# A nanobody against a T9SS sorting domain

A phenylalanine sits on a loop of our target, with an isoleucine next door, and the starting nanobody gathers side chains from its framework and all three CDRs around this greasy pair. The target is a T9SS type A sorting domain-containing protein from Bacteroidota. Every structure and outcome here is computed rather than measured, with the effect of each change inferred from a modelled interface.

Target sequence: MKRFLLIISFILLTALTSKGQSNREPSPDAVQRIMKFYPNPATTFIKAEFQKNFNAGYTLQIINFIGKQVYEAKNVNSSTTLDLSSYNRGVYIYQLKDPSGKVIESGKFQVSK

Starting nanobody: QVQLVESGGGSVQAGGSLRLSCAASGYTLSKYLVAWFRQAPGKGDERVAVIKPGGDYTNYADSVKGRFTISQDNAKNTVYLQMNSLKPEDTALYYCASQREDEGYDGDVNWGQGTQVTVSS

In silico complex, binder last:
């Protein structure tokens, strides 16, 4: 059975509104991302990798759902693994900042336990 | 059966205003943090604003401070995003999410599907 047929039959009444699966995140857009965070959702670790445009001097910040910073790596490496064992469950937002402090990309990941 | 539904998106000229709604059904938002996110081509996902239950804490992305206001109406089980002085850079799919506030969190994050906002110059 195709996933489209399952989704269509599952949300037949909600397909017209596209709201039948309110506890799912929206589909990924066609955005070309600078960084990839995986796995997502994550449990005990997450890897942050540049896919393009790696430069020295970038800062990676992670904030929790209410906007409090929980992680910062200045001069972030092209690949970084974060230990999430002390993180609460929920949605986290990452911000990639250039050397001037401008946010050049934002994204999100979920910690599940 | 839980659901978040956004509405109020549309097309508007630069300098205009829109109000987005995020209505919950199947549960009440009284113990939930609610945030608005936006997703734009080439920019990824940005958390735009967040509100705590009761409305005594809000936080905004720097890109929207002074222009956007998040608010809640508990009687309607709805959170709003008032967007003023809109710019073409605000063009995005806007979606909301709710997350439990307390440390005993057992529920999942609930996501809306989004409403499109298009700002033309």
């Amino acid at each position: 059975m195709k996933r489209f047929l399952l989704i269509i039959s599952f949300i037949l009444l909600t397909a017209l509104t596209s709201k039948g699966q309110s506890n799912r995140e929206p589909s990924p857009d066609a955005v070309q991302r600078i960084m990839k965070f995986y796995p997502n959702p994550a449990t005990t670790f997450i890897k942050a990798e540049f896919q393009k445009n790696f430069n020295a001097g970038y800062t990676l910040q992670i904030i929790n759902f209410i906007g409090k910073q929980v992680y910062e790596a200045k001069n972030v490496n092209s690949s970084t693994t974060l230990d999430l064992s002390s993180y609460n469950r929920g949605v986290y937002i990452y911000q990639l900042k250039d050397p001037s402090g401008k946010v050049i990309e934002s994204g999100k990941f979920q910690v599940s336990k | 059966q839980v659901q978040l539904v956004e509405s109020g998106g549309g097309s508007v000229q630069a300098g205009g205003s829109l109000r987005l709604s995020c209505a919950a059904s199947g549960y009440t938002l009284s113990k939930y943090l609610v945030a608005w996110f936006r997703q734009a081509p080439g920019k990824g996902d940005e958390r735009v604003a967040v509100i705590k239950p009761g409305g005594d804490y809000t936080n905004y992305a720097d890109s929207v401070k002074g222009r956007f206001t998040i608010s809640q109406d508990n009687a309607k089980n709805t959170v709003y995003l008032q967007m003023n002085s809109l710019k073409p850079e605000d063009t995005a799919l806007y979606y909301c999410a709710s997350q439990r506030e307390d440390e005993g969190y057992d529920g999942d994050v609930n996501w809306g599907q989004g409403t499109q906002v298009t700002v033309s110059s």

Numbering runs sequentially along each chain, not by an antibody scheme. That pair is target Phe65 and Ile66. Nearby, another target loop carries Asn88 and Arg89, and strands present Gly90, Val91, Ile93 and Lys108. All substitutions are in the binder, and each variant is built on and compared with the current lead, initially the starting nanobody.

## The Phe65 and Arg89 loops

Q: Does K52L + Y105F + D106N make the binder stick better to the target?

A: No, predicted binding is far worse, and we keep the starting design. In it, binder Lys52 rests against target Ile66, Tyr105 lies against target Arg89, and Asp106 grazes that arginine. The variant removes two charges and a hydroxyl, but it finds no reliable pose, so we cannot tell which loss matters.

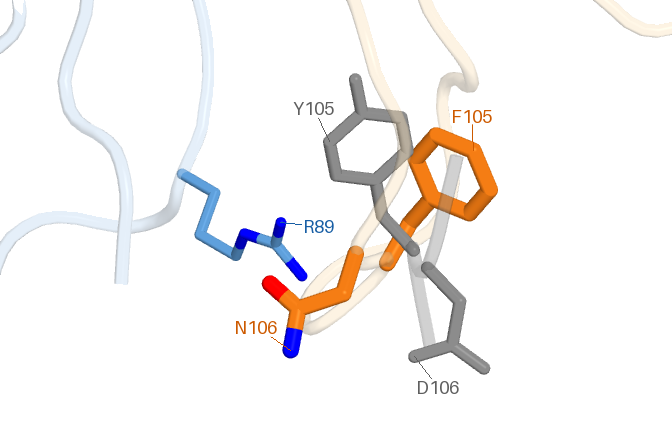
D106N and Y105F beside target Arg89, laid onto the earlier pose, with old side chains gray, new ones orange and target residues blue. Throughout, dashed lines are the polar contacts of just the one model drawn; the discussion ignores those that don't recur across predictions.

Q: Does L33Q + N59D sacrifice binding strength?

A: No, predicted strength improves, and this becomes the current lead. Binder Gln33 in CDR1 packs against target Phe65 and Ile66, as leucine did. Asp59 in CDR2 brushes target Ile66 and Gly67, as asparagine did. Framework Phe37 gains contact with target Ile93, but the contacts do not show why the more polar pair is preferred.

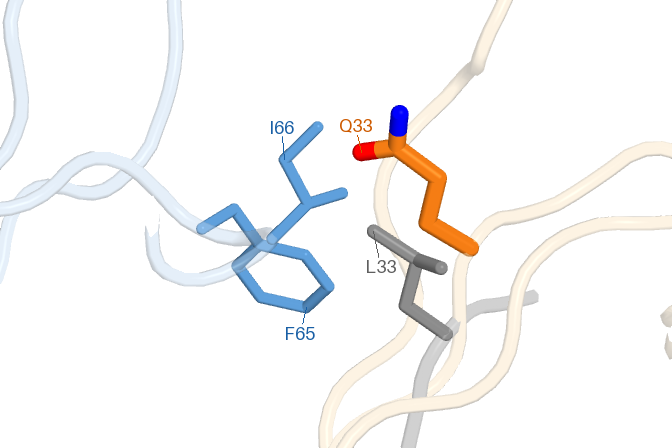
L33Q beside target Phe65 and Ile66.

Q: Is binding better after Q99L + E103A + D108L, or not?

A: Better, by prediction, and all three CDR3 substitutions enter the lead. Binder Glu103 and Asp108 had no steady partner. Now Ala103 makes a backbone hydrogen bond to target Arg89, as does binder Glu101, and Leu108 packs against that arginine, whose long aliphatic stem can suit a hydrophobic neighbor. These gains may outweigh a loss: Leu99 still touches target Phe65 and Gly90 but lacks glutamine's hydrogen bond to the target's Val91 backbone.

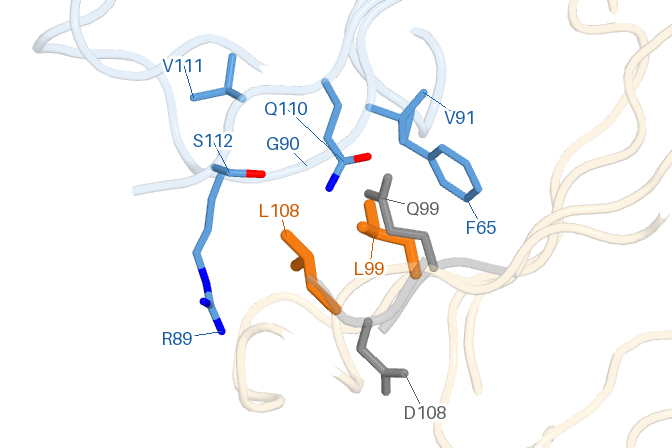
Q99L and D108L with target Phe65, Arg89, Gly90 and Val91.

## CDR1 and CDR2 beside Ile66

Q: What happens to binding if we go with Q33Y + G104I?

A: It is predicted to get much weaker, so the lead stays. Binder Tyr33 still meets target Phe65 and Ile66, while Ile104 loses glycine's faint touch on target Arg89. The pose shifts: binder Tyr105 reaches target Asn88, but Lys52 and Tyr57 stop packing on target Ile66, and Tyr95 on target Lys108. The larger ring may crowd the site, or CDR3 may need glycine's flexibility.

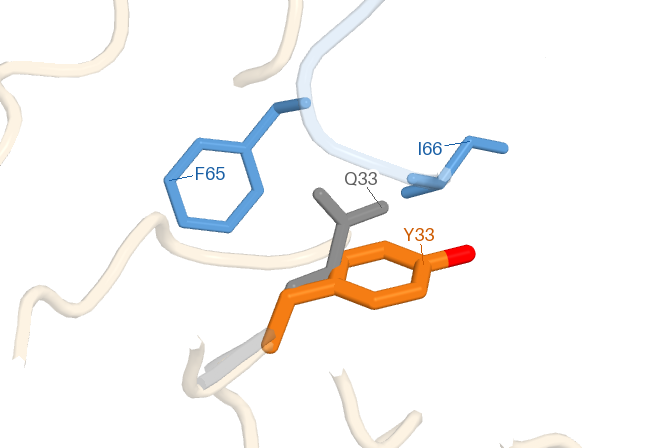
Q33Y with target Phe65 and Ile66, the old binder laid onto the new pose.

Q: Gain, loss or no change from V34I + D59L?

A: A large predicted loss, and neither is kept. Binder position 34 only skims target Phe65, before and after. Leu59 settles against target Gly67, which aspartate merely brushed. In the shifted pose, binder Arg47 gains a hydrogen bond to the target's Asn64 backbone, while Glu101 loses its bond to target Arg89. Closer local packing need not improve the whole interface.

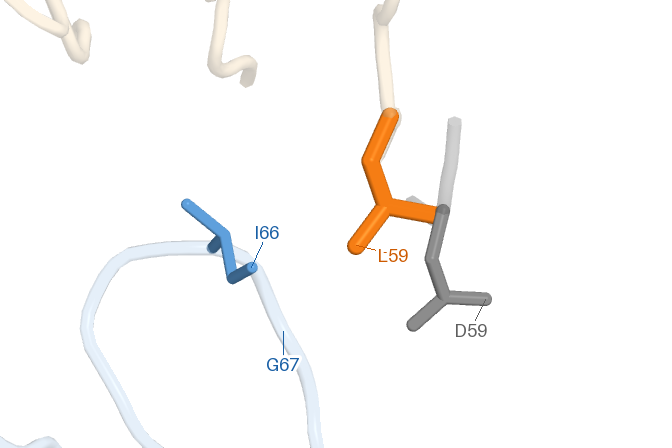
D59L beside target Ile66 and Gly67.

Q: If we introduce L29I + Q33A + L108D, should we expect the binder to improve?

A: No, expect a steep decline; the lead stands. Binder position 29 has no steady contact either way. Ala33 keeps target Phe65 but no longer reaches Ile66, and Asp108 gives up leucine's hold on target Arg89. As the pose moves, binder Tyr105 finds target Ile66 and Asp106 forms a salt bridge with Arg89. That apparently cannot make up for the lost packing and the lost backbone bonds from binder Glu101 and Ala103 to Arg89.

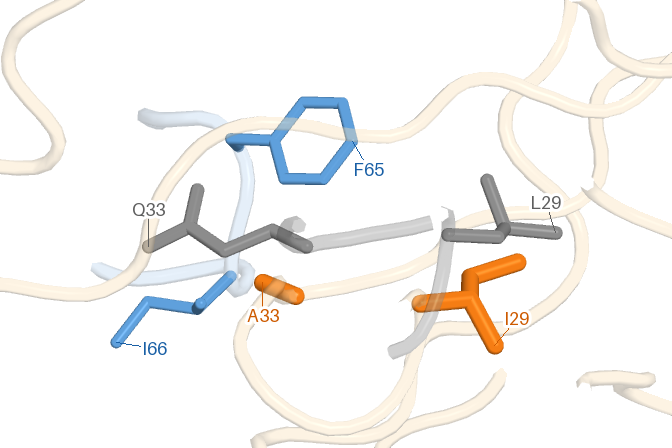
Q33A and L29I, with target Phe65 and Ile66.

## CDR3 and the strand at Val91

Q: Does L99Q + R100H give a tighter grip on the target?

A: Yes, predicted binding improves, and we have a new lead. Binder Gln99 regains its hydrogen bond to the target's Val91 backbone while still packing on Phe65 and Gly90. Position 100 has no steady contact as arginine or histidine. Binder Ala103 now packs on target Asn88, and Tyr105 replaces Glu101 in making a backbone bond to target Arg89. An amide satisfying the strand's backbone is a plausible reason, though His100 may contribute indirectly.

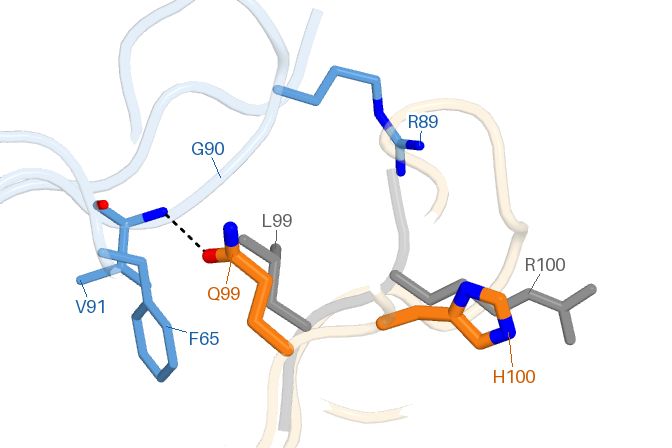
L99Q and R100H with target Phe65, Arg89, Gly90 and Val91.

Q: Does V50Y + A103W + V109S cost binding strength?

A: Yes, a great deal in the prediction, so the lead is unchanged. Binder Val50 fits against target Phe65 and Ile66, Ala103 against target Asn88, and Val109 against target Val91. The variant has no dependable pose. Two large rings may overfill their spaces, and serine offers little to a hydrophobic partner.

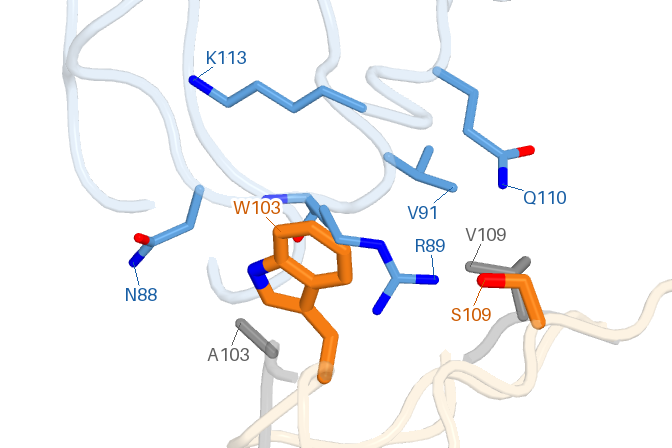
A103W and V109S laid onto the earlier pose, near target Asn88, Arg89 and Val91.

Q: Is binding better or not after V34I + K52N + L108Y?

A: Not better: it is predicted to be far worse, and we discard all three. The substitutions alter binder Val34 at the fringe of target Phe65, shorten Lys52 beside target Ile66, and put a ring where Leu108 meets target Arg89. No convincing pose emerges. Both variants replacing Lys52 have fared this way, which hints that its long chain is useful, though neither isolates it.

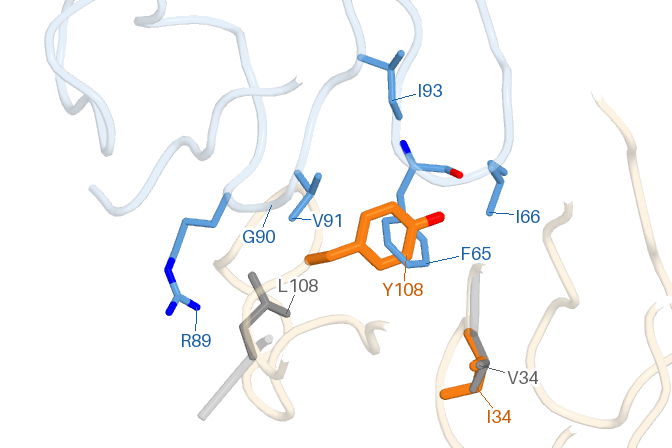
L108Y and V34I laid onto the earlier pose, with target Phe65, Ile66 and Arg89.

## The rim at Gly67 and Asn88

Q: What happens with D59E + L108F?

A: Predicted binding weakens sharply, and the lead holds. Binder Glu59 keeps the negative charge but brushes only target Ile66, no longer Gly67. Phe108 makes no steady contact, so hydrophobicity alone seems insufficient beside target Arg89. The pose shifts, breaking backbone-directed hydrogen bonds from binder Asp45 to target Ser106 and from Tyr57 to target Ile66, along with Tyr95's packing on target Lys108.

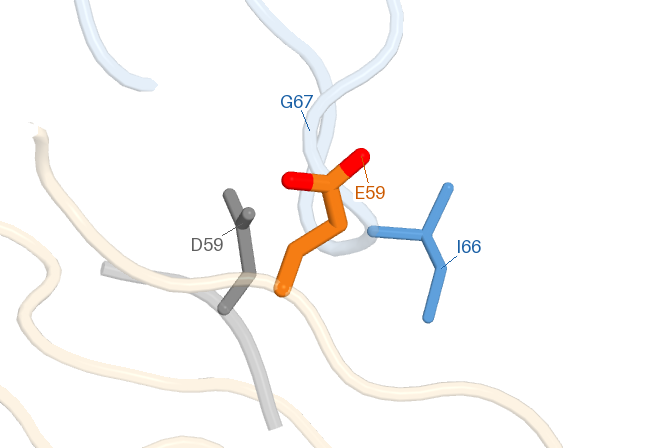
D59E beside target Ile66 and Gly67.

Q: Is V34L + D59N + Y105F a gain, a loss or no change?

A: A predicted loss, so it is not carried forward. Binder Leu34 still skims target Phe65, Asn59 still brushes target Ile66 and Gly67, and Phe105 keeps the backbone bond to target Arg89, which needs no hydroxyl. The contacts leave this decline unexplained, although undoing N59D fits a possible preference for aspartate.

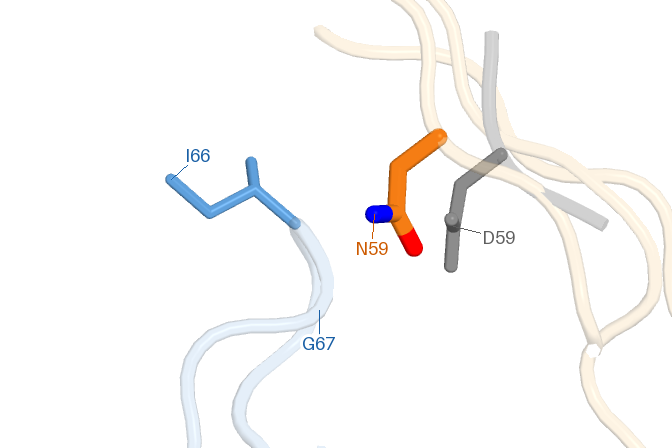
D59N beside target Ile66 and Gly67.

Q: Should we expect improvement from Q33W + A103W?

A: No, expect a large decline, and the lead remains. Both tryptophans keep the existing contacts, binder position 33 with target Phe65 and Ile66, and 103 with target Asn88 and Arg89. Yet the pose moves: binder Val50 and Lys52 leave target Ile66, and Phe37 leaves target Lys108. The Tyr33 variant also loosened Ile66, suggesting that a ring here displaces its neighbors.

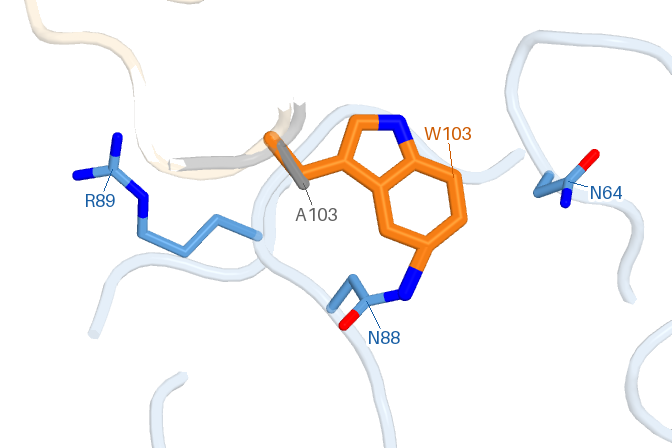
A103W with target Asn64, Asn88 and Arg89, the old binder laid onto the new pose.

## The two ends of CDR3

Q: Does L108E + N110H make the binder hold on better?

A: No, predicted binding is worse, and we keep the lead. We might expect binder Glu108 to pair with target Arg89, but it abandons leucine's contact there and hydrogen-bonds to target Asn23. His110 grazes target Ser22 and Asn23, where asparagine had no steady partner. These polar touches seem a poor exchange for the packing.

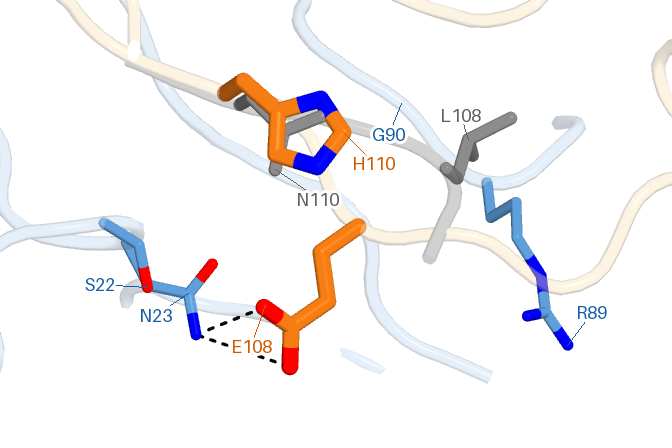
L108E and N110H with target Ser22, Asn23 and Arg89.

Q: Does L108Y + V109L + N110Y give up binding strength?

A: Yes, predicted strength falls heavily, and none is adopted. Binder Leu108 packs on target Arg89 and Val109 on target Val91, while Asn110 has no steady contact. Enlarging all three leaves no credible pose, perhaps because this stretch of CDR3 can no longer lie close to the target.

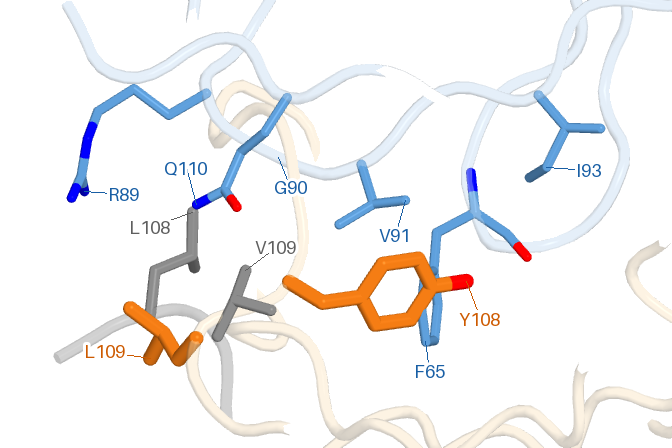
V109L and L108Y laid onto the earlier pose, near target Arg89, Val91 and Gln110.

Q: Is binding any better after V50W + Q99L?

A: No, it is modelled as far worse, with no reliable pose, so the lead stays. Leucine at binder position 99 cannot make glutamine's bond to the target's Val91 backbone, but an earlier lead tolerated that. Suspicion falls more on Trp50, which replaces a compact valine against target Phe65 and Ile66. The Tyr50 variant also lacked a clear pose.

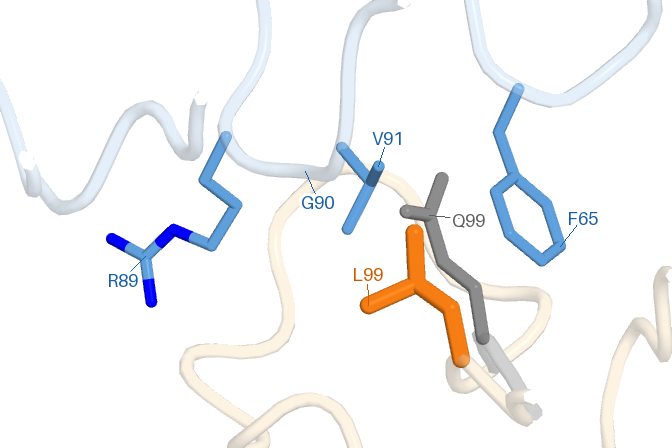
Q99L with target Phe65, Arg89, Gly90 and Val91.

Q: What becomes of binding with V34D + D59W + Q99M?

A: It is predicted to weaken greatly, leaving the lead in place. There is no trustworthy pose to inspect. Binder Met99 lacks the amide that bonds to target Val91, and Trp59 adds bulk near target Ile66 and Gly67. Val34 hardly meets target Phe65, but this position usually faces into a nanobody's core, where aspartate could disturb the fold.

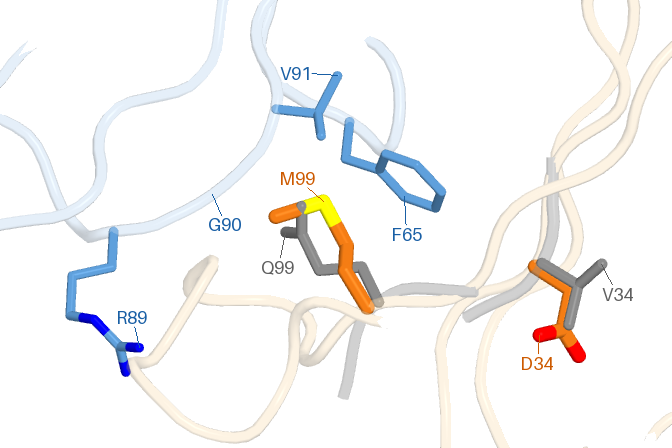
Q99M and V34D laid onto the earlier pose, with target Phe65, Gly90 and Val91.

Q: Do we gain or lose from Y57K + L108D + V109I?

A: We lose heavily, by prediction, and retain the lead. Binder Lys57 forfeits tyrosine's packing and hydrogen bond at target Ile66, and Asp108 lets go of target Arg89. Ile109 keeps target Val91 and adds Gln110. In the shifted pose, binder Phe37 leaves target Ile93 and Ala103 loses its bond to Arg89. The salt bridge from binder Asp106 to Arg89 reappears, again apparently without compensating.

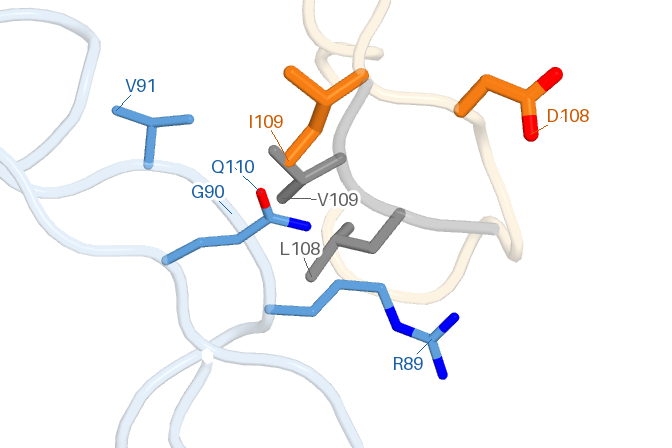
V109I and L108D with target Arg89, Val91 and Gln110.

Q: Would we expect A97I + Q99T to improve the binder?

A: No, expect a large drop; the lead is kept. Binder Ile97 touches target Lys108 as well as alanine's partner, Phe65. The shorter Thr99 keeps Phe65 but loses target Gly90 and the Val91 hydrogen bond. The pose shifts, taking binder Trp111 off target Val91 and Lys108 and breaking Tyr105's bond to target Arg89. Isoleucine may be wedging into space that Trp111 needs.

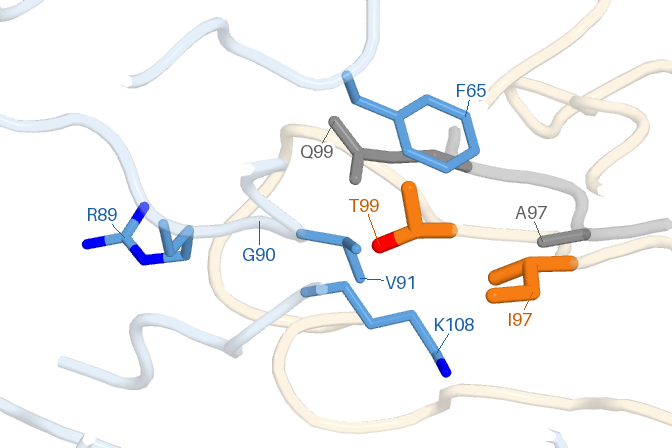
Q99T and A97I with target Phe65, Gly90, Val91 and Lys108.

## What this target wants

The best design is the lead reached with L99Q + R100H. It differs from the start by L33Q + N59D + R100H + E103A + D108L, and is predicted to bind far better, with a confidently modelled interface.

Final nanobody: QVQLVESGGGSVQAGGSLRLSCAASGYTLSKYQVAWFRQAPGKGDERVAVIKPGGDYTDYADSVKGRFTISQDNAKNTVYLQMNSLKPEDTALYYCASQHEDAGYDGLVNWGQGTQVTVSS

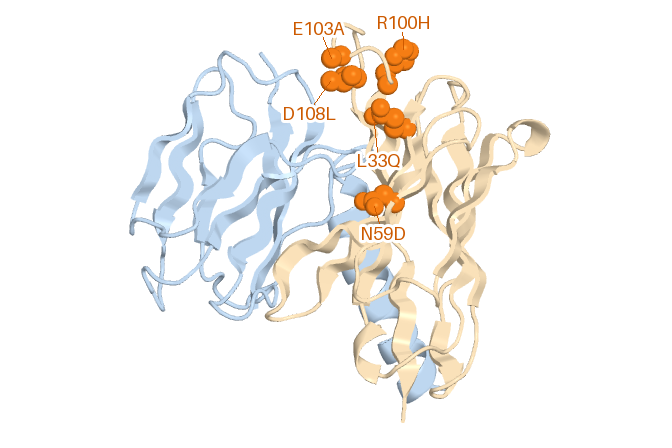
The whole final complex, target pale blue and binder pale orange, with side chains that differ from the start as orange spheres.

Because substitutions always came in groups, single-position preferences are inferences. Around target Phe65, the predictions favor compact binder residues, Ala35, Val50 and Ala97, with a medium-sized Gln33. Target Ile66 is best served by the long chain of Lys52 and the ring and hydrogen bond of Tyr57, with Asp59 at the rim.

In CDR3, they favor Gln99 bonding to the target's Val91 backbone and Val109 packing on its side chain. At target Arg89, they favor Leu108 against the arginine and backbone bonds from Ala103 and Tyr105.

The binder's framework, never varied, carries the rest. Asp45 forms salt bridges with target Arg33 and Lys108 and backbone bonds with Ser106 and Gly107. Arg47 bonds to the target's Phe65 backbone, while aromatic Phe37, Tyr95 and Trp111 pack around target Lys108.

The predictions argue against aromatic bulk at binder positions 33, 50, 103 and 108, against an acid at 108 despite the nearby arginine, and against disturbing Val34 or trading away the contacts with target Ile66.